Substitutions in a nanobody directed at a nuclear transport factor 2 family protein

The target is a nuclear transport factor 2 family protein from Longimicrobium sp. Its modelled binding site spans helix, strand and loop residues, and combines nonpolar and aromatic surfaces with several arginines.

Target sequence: MTRILLILLALAVTAPADARAQAAAEDSVRAVVVQMFDAMRTRDSASLRSLFTADARLQTAVVRRDGTPSLTTEPVDSFVHAVGAPSEVVWDERVDAWHVRIDGPLAVATVDYSFYAGPQFSHCGIDAFQLFRGTDGWKIFQLTDTRRRTGCPVQPGSSPP

The binder is a 124-residue nanobody (VHH) with the starting sequence: QVQLVESGGSLVQPGGSLRLSCAASGRTYLLKAMGWFRQAPGKEREFVAAIDLSIDDTNYADSAKGRFTLSRDNTKNTVYLQMNSLKPDDTAVYYCAASYLSIFLYGTGLAQYWGQGTQVTVSS

Co-folded model of the target and the binder:
């Protein structure tokens, strides 16, 4: 009876600790993505760069207006520099929905987003993130976005939030 | 930063053609979009055409479709607007615009850089 009770207690203890670890990891992954969007709003290029691995890849997947598909790649430092450049137009990327999966040192996060240029709705799409958990936390090593103006939660030309 | 210099504005007859140029200098490799807006006397500035420089995708205002063609020369950081079948309603100051975002492909008018403008006049 005592051995069986100790086994059951050990299993119960490990289950809550595993669930809390999973929830904390997911919160940490979401925090990195939120920090990226905050850095874009504040033009904080140093904070933005710190969220990416050295060899991170940024890509855009779109269908051109003529119907042809395109996949392009941009250096992280080009994106970082553009965010840090002076502008009176605030780059405001807003989350409409989250989906996060974690498997050990890999996180896959998708964000349904709406992008505002200052007060004006611009476009929506999906951000697809891959993050790696290193010794200094989660860092983005791949980000691919899509862009569209149809099927958005917000109608083009609609008023501010 | 980026500087934009337009050229090619002129007086033309209705039905004529004109080619505008916009040369970009400075940190041009950071640009995601370039395009053209126009402003007629007493009117608001309006979108004409733009190109996404990363994917070579173009967008045209309804008033420009079928008559205007936007192209670029990557070796010179220059975009061109070929304007055919010009009408008196096309009379305006034409402005080159550029952005680190592709946002003005969607006709928002929120460009980060503007040229000085070039006058196009279509009259008999």
């Amino acid at each position: 009876m005592t051995r069986i009770l100790l086994i059951l207690l050990a299993l119960a203890v490990t289950a809550p600790a595993d669930a809390r670890a999973q929830a904390a990891a997911e919160d940490s992954v979401r925090a990195v993505v939120v920090q990226m969007f905050d850095a874009m709003r504040t033009r904080d290029s140093a904070s933005l760069r710190s969220l990416f691995t050295a060899d991170a890849r940024l890509q855009t997947a779109v269908v051109r207006r003529d119907g042809t598909p395109s996949l392009t790649t941009e250096p992280v430092d080009s994106f970082v520099h553009a965010v840090g450049a002076p502008s009176e137009v605030v780059w405001d990327e807003r989350v409409d929905a989250w989906h996060v999966r974690i498997d050990g040192p890999l996180a896959v996060a998708t964000v349904d987003y709406s992008f505002y240029a200052g007060p004006q709705f611009s476009h929506c799409g999906i951000d697809a993130f891959q993050l790696f958990r290193g010794t200094d936390g989660w860092k983005i090593f791949q980000l691919t976005d899509t862009r569209r103006r149809t099927g958005c939660p917000v109608q083009p030309g609609s008023s501010p939030p | 930063q980026v500087q934009l210099v337009e050229s090619g504005g002129s007086l033309v007859q209705p039905g004529g053609s004109l080619r505008l140029s916009c040369a970009a200098s400075g940190r041009t490799y950071l640009l995601k979009a370039m395009g053209w807006f126009r402003q007629a006397p007493g009117k608001e500035r309006e979108f004409v055409a733009a190109i996404d420089l990363s994917i070579d995708d173009t967008n045209y205002a309804d008033s420009a479709k079928g008559r205007f063609t936007l192209s670029r020369d990557n070796t010179k950081n220059t975009v061109y607007l070929q304007m055919n079948s010009l009408k008196p309603d096309d009379t305006a100051v034409y402005y080159c615009a550029a952005s680190y975002l592709s946002i003005f492909l969607y006709g928002t008018g929120l460009a980060q850089y503007w040229g000085q403008g070039t006058q196009v006049t279509v009259s008999s």

All structures and outcomes described here are computational predictions, and none has been checked by experiment. Residues are numbered sequentially along each chain, not by an antibody scheme. Each step modifies the working design, meaning the best design so far, and substitutions always refer to the binder, whose three variable loops are CDR1, CDR2 and CDR3.

1. The Asp52Phe variant shows poorer predicted binding. Asp52, in CDR2, has no persistent contact with the target in the starting design, and the variant cannot be placed reliably on the target, so contacts do not explain the loss. A large aromatic ring may be hard to accommodate in place of a small carboxylate near this arginine-rich surface. Asp52 is retained.

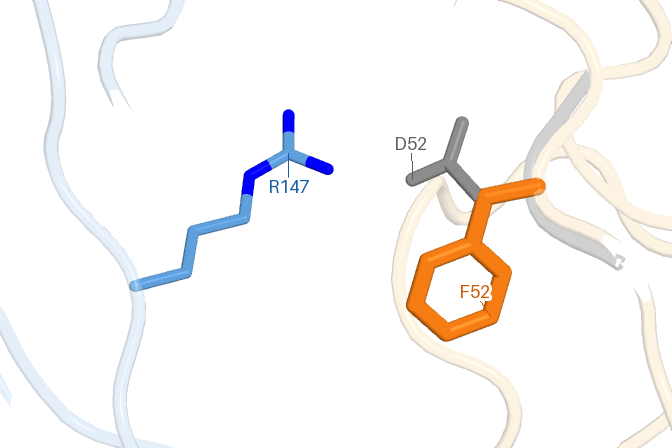
Asp52Phe overlaid on the working design's pose near target Arg147, with the old side chain in gray, the new one in orange and the target in blue. These views use one predicted model apiece and draw its polar contacts as dashes; the text counts only contacts that most of the models share.

2. Following Tyr106Phe, the nanobody is predicted to bind much more weakly. Tyr106, in CDR3, lies against target His123 and Arg149, whereas the variant has no well-defined binding mode. Phenylalanine keeps the ring and lacks only the hydroxyl, which suggests that this polar group matters, although the starting model assigns it no hydrogen bond to the target. The tyrosine stays.

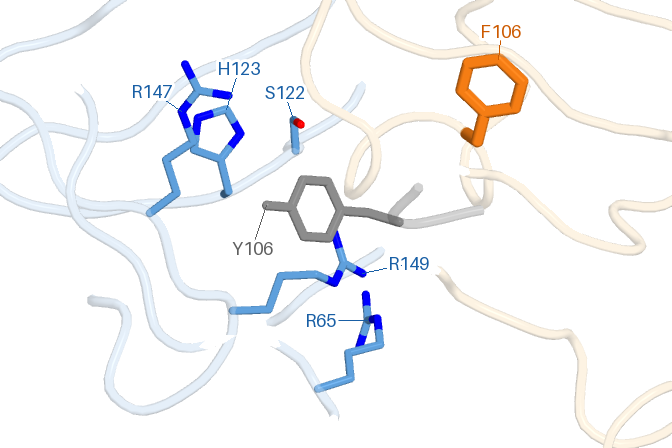
Tyr106Phe superposed on the working design, with target Arg65, Ser122, His123, Arg147 and Arg149.

3. With Leu101Thr, modelled binding to the target is reduced. Leu101, in CDR3, rests on the indole ring of target Trp91; the contacts of the threonine cannot be assigned with confidence. Threonine brings a hydroxyl and a branch at the β-carbon, next to the backbone, and either might suit this nonpolar contact or the loop's shape poorly. The substitution is not kept.

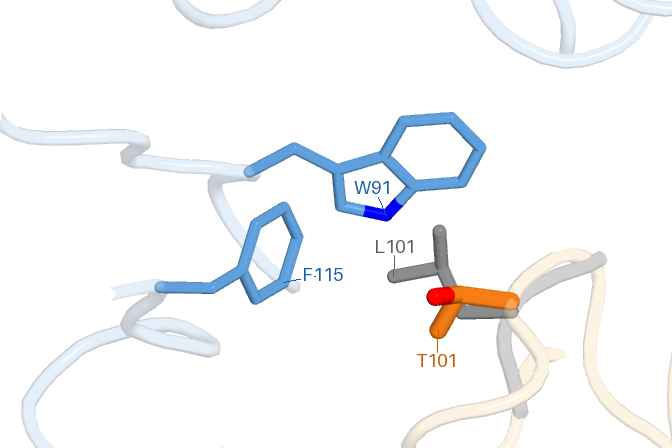
Leu101Thr laid onto the working design's pose, beside target Trp91 and Phe115.

4. For Tyr106Leu, the predicted outcome is a large loss of affinity. The ring that meets target His123 and Arg149 gives way to an aliphatic side chain, and no dependable complex emerges. Taken with step 2, this implies that hydrophobic bulk alone cannot stand in for a flat ring with a polar tip. The working design is unchanged.

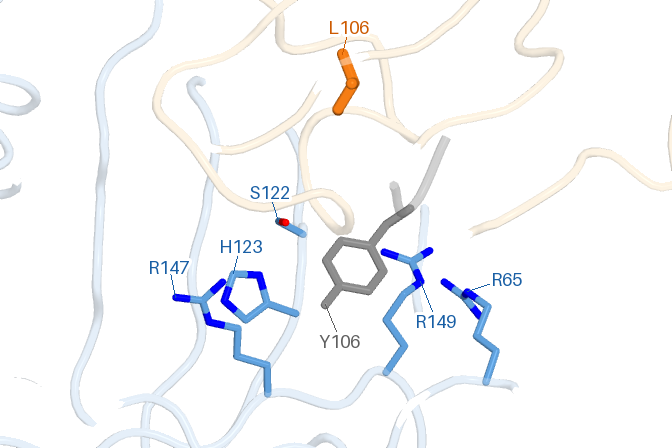
Tyr106Leu overlaid on the working design, among target Arg65, Ser122, His123, Arg147 and Arg149.

5. The Ser54Leu/Leu101Val variant, set against the working design, is expected to be a weaker binder. Ser54, in CDR2, only grazes target Thr72, while Leu101 contacts target Trp91; the variant's placement is uncertain. Valine shares the β-branching of threonine, a possible common cause with step 3, but the added bulk at position 54 could equally be responsible. Neither substitution is carried forward.

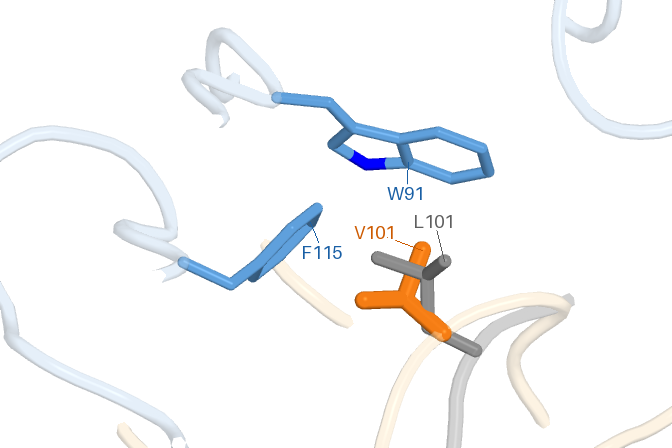
The Leu101Val substitution, with target Trp91 and Phe115.

6. The Asp57Asn variant shows poorer computed binding. Asp57, in CDR2, lies along target Arg64 and Arg65. Asparagine has nearly the same shape but no charge, so the loss plausibly reflects weaker attraction to these arginines, though there is no trustworthy model of the variant complex to confirm this. Asp57 remains.

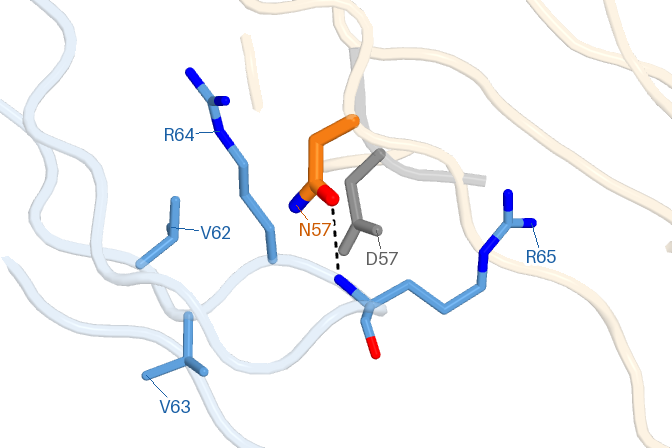
Asp57Asn beside target Val62, Val63, Arg64 and Arg65.

7. Following Ile103Leu, the nanobody is predicted to bind about as strongly as before. Both isomers sit against target Phe115 from this CDR3 position. The contact apparently accepts a nonpolar side chain of this size with either branching pattern. As there is no clear gain, the working design keeps Ile103.

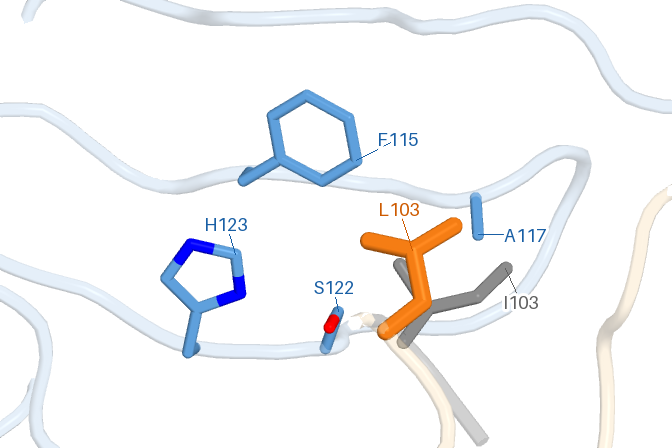
Ile103Leu with target Phe115, Ala117, Ser122 and His123.

8. With Leu101Gly/Phe104Leu, predicted binding is sharply reduced. In the working design, Leu101 touches target Trp91 and Phe104, also in CDR3, has no stable target partner; the variant has no convincing bound orientation. Glycine removes the side chain facing Trp91 and may loosen the loop, while the ring at position 104 might help to shape it. The effects cannot be separated, and both substitutions are set aside.

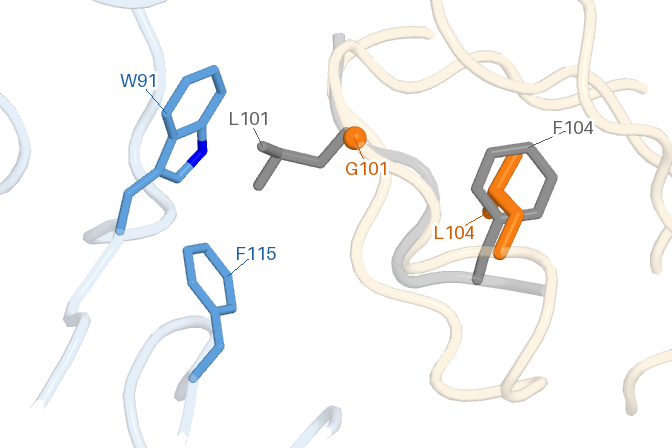
Leu101Gly/Phe104Leu superposed on the working design, with target Trp91 and Phe115.

9. For Tyr100Trp, the prediction is a large drop in affinity. Tyr100, in CDR3, covers target Ala82 and Ala85, and the contacts of the tryptophan are unresolved. These alanines present small methyl groups around the end of a helix, and the broader indole may not fit there without displacing the rest of CDR3. Tryptophan is not adopted.

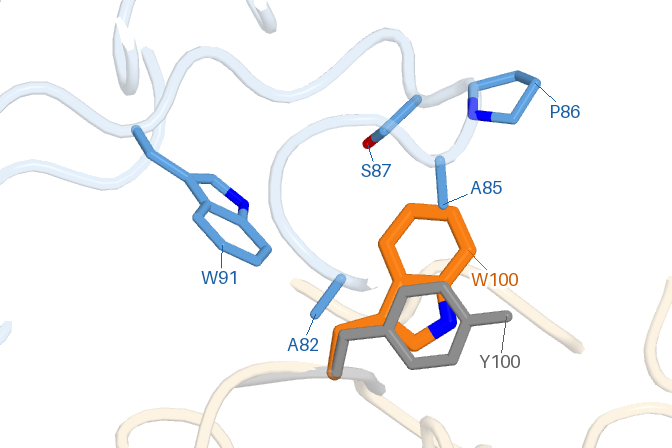
Tyr100Trp laid onto the working design's pose, near target Ala82, Ala85, Pro86, Ser87 and Trp91.

10. Compared with the working design, the Leu30Gln variant is a weaker binder in the model. Leu30, in CDR1, leans on the target helix at Ser78 and His81, but the variant cannot be positioned with any certainty. A flexible, polar glutamine probably covers the helix surface and histidine ring less favorably than leucine does. Leu30 is kept.

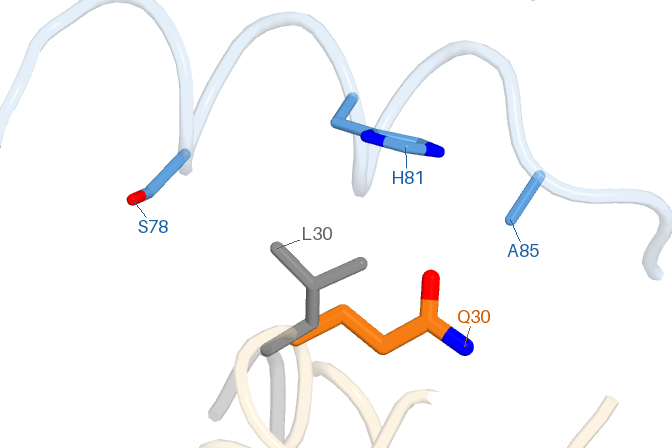
Leu30Gln overlaid on the working design, with target Ser78, His81 and Ala85.

11. The Tyr100Phe/Tyr106Leu variant shows far poorer predicted binding. The original tyrosines contact target Ala82 and Ala85, and target His123 and Arg149, respectively; no reliable arrangement is found for their replacements. Tyr106Leu alone causes a large loss in step 4 and could account for this result, so little can be inferred about phenylalanine at position 100. Neither change is retained.

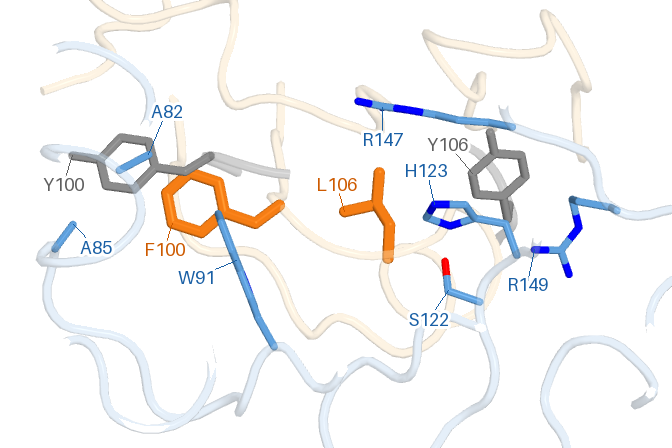
Tyr100Phe/Tyr106Leu with target Ala82, Ala85, Trp91, Ser122, His123, Arg147 and Arg149.

12. Following Tyr100Leu/Ser102Asn, the nanobody is predicted to bind more strongly. Leu100 keeps the contact with target Ala82 but not Ala85. Nearby in CDR3, Ser102 hydrogen-bonds to target Arg147, which Asn102 only brushes. The gains appear elsewhere: the backbone of binder Thr58 hydrogen-bonds to target Arg65, binder Phe104 meets target Arg149, and binder Tyr106 hydrogen-bonds to the backbone of target Phe121. Binder Ile103 meanwhile loses its contact with target Phe115. The loops seem to settle differently on the site, although neither substitution can be credited alone. Both enter the working design.

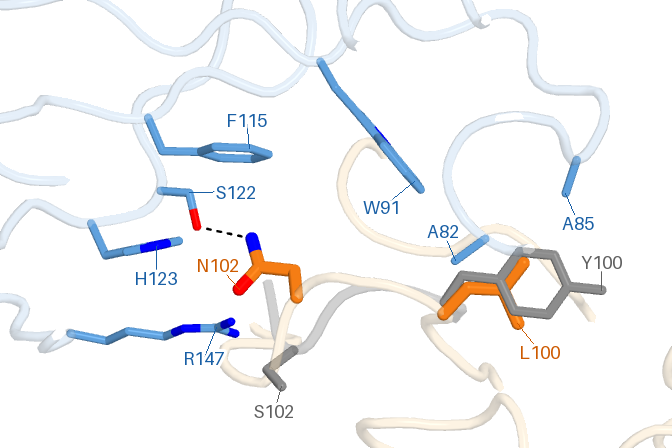
Tyr100Leu/Ser102Asn with target Ala82, Ala85, Trp91, Phe115, Ser122, His123 and Arg147.

13. With Phe104Ile/Tyr106Phe, computed binding is greatly reduced. Phe104 now lies against target Arg149, and Tyr106 contacts target Gln120, Ser122 and Arg149 while hydrogen-bonding to the Phe121 backbone. The variant yields no credible complex. Phenylalanine at position 106 cannot make that bond and is already costly in step 2, so the share due to isoleucine at position 104 is unknown. The design from step 12 stands.

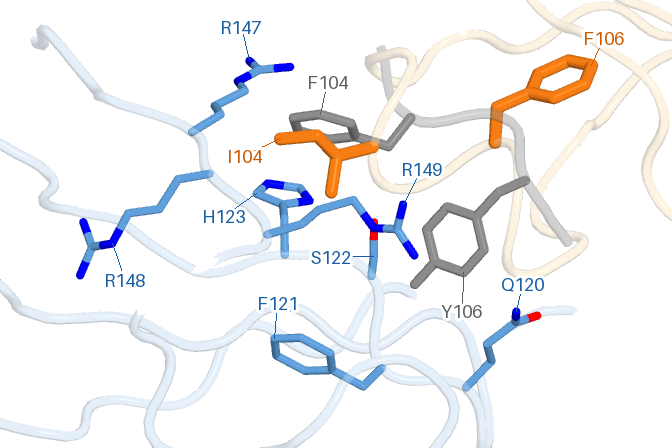
Phe104Ile/Tyr106Phe superposed on the working design, with target Gln120 to His123 and Arg147 to Arg149.

14. For Phe104Tyr, the predicted outcome is a gain of affinity. Where Phe104 presses against target Arg149, Tyr104 makes only glancing contact with target Arg65 and Arg149, so local contacts do not explain the gain. Further away, binder Leu100 reaches target Trp91, binder Gln112 hydrogen-bonds to target Ser87, and binder Leu110 exchanges target Ala117 for Gln120. The more polar ring may suit the neighboring arginines and favor a different seating of CDR3. Tyr104 is carried forward.

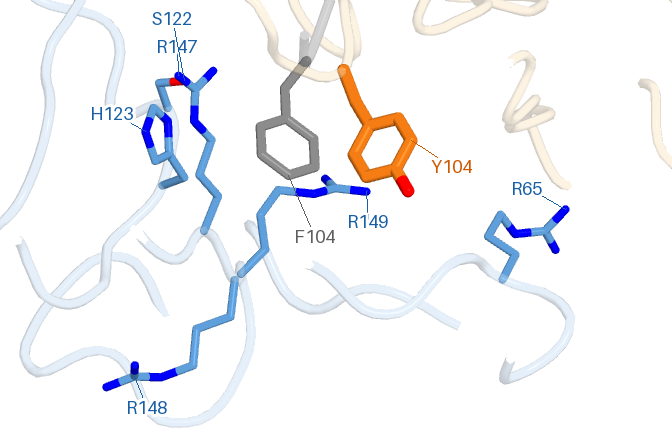
Phe104Tyr with target Arg65, Ser122, His123, Arg147, Arg148 and Arg149.

15. The Leu101Ala variant, set against the working design, is predicted to be a stronger binder. Leu101 touches target Trp91 and Phe115, whereas Ala101 keeps only Trp91. Target Arg147 loses a hydrogen bond to the backbone of binder Asn102 but gains a salt bridge with binder Asp52. Binder Tyr104 also settles against this arginine and hydrogen-bonds to its backbone. A methyl group may let the loop sit closer without the β-branching of threonine and valine or the flexibility of glycine. Those residues, however, are tested in the starting design, and valine and glycine only alongside other changes. Ala101 is adopted.

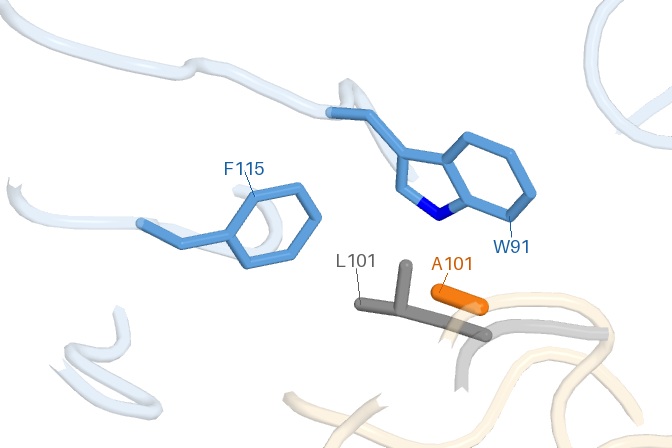
Leu101Ala beside target Trp91 and Phe115.

The best design overall is Tyr100Leu/Leu101Ala/Ser102Asn/Phe104Tyr, with all substitutions in CDR3. It is predicted to bind far better than the starting nanobody, and its interface is modelled with confidence.

Final sequence: QVQLVESGGSLVQPGGSLRLSCAASGRTYLLKAMGWFRQAPGKEREFVAAIDLSIDDTNYADSAKGRFTLSRDNTKNTVYLQMNSLKPDDTAVYYCAASLANIYLYGTGLAQYWGQGTQVTVSS

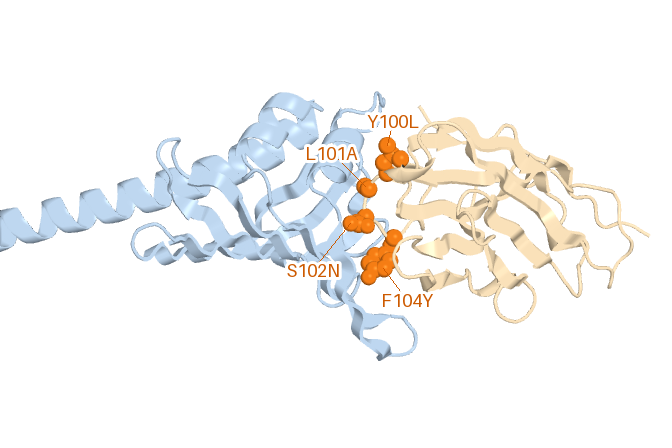
The whole final complex, with the target in pale blue, the binder in pale orange and the side chains that differ from the start as orange spheres.

The predictions favor an interface carried largely by CDR3, with tyrosines at binder positions 104 and 106 that combine ring packing with hydrogen bonds to the target backbone. In the final model, Tyr104 lies along target His123 and Arg147 to Arg149, while Tyr106 bonds to target Phe121 and Gly157. The target's nonpolar surface at Ala82, Trp91 and Phe115 appears to suit modest aliphatic side chains on the binder: leucine at 100 (tested only with Asn102), alanine at 101, and isoleucine or leucine at 103. Binder Leu110 and Gln112, which are not varied, extend the interface to target Gln120 and Ser87.

Outside CDR3, the models favor leucine at binder position 30 against the target helix, and aspartates at 52 and 57 facing target Arg147 and the Arg64–Arg65 pair. Binder Lys32, also unvaried, adds a salt bridge to target Glu74. The predictions argue against removing the Tyr106 hydroxyl, giving up either aspartate, or introducing tryptophan at 100, glutamine at 30, or threonine and possibly valine at 101.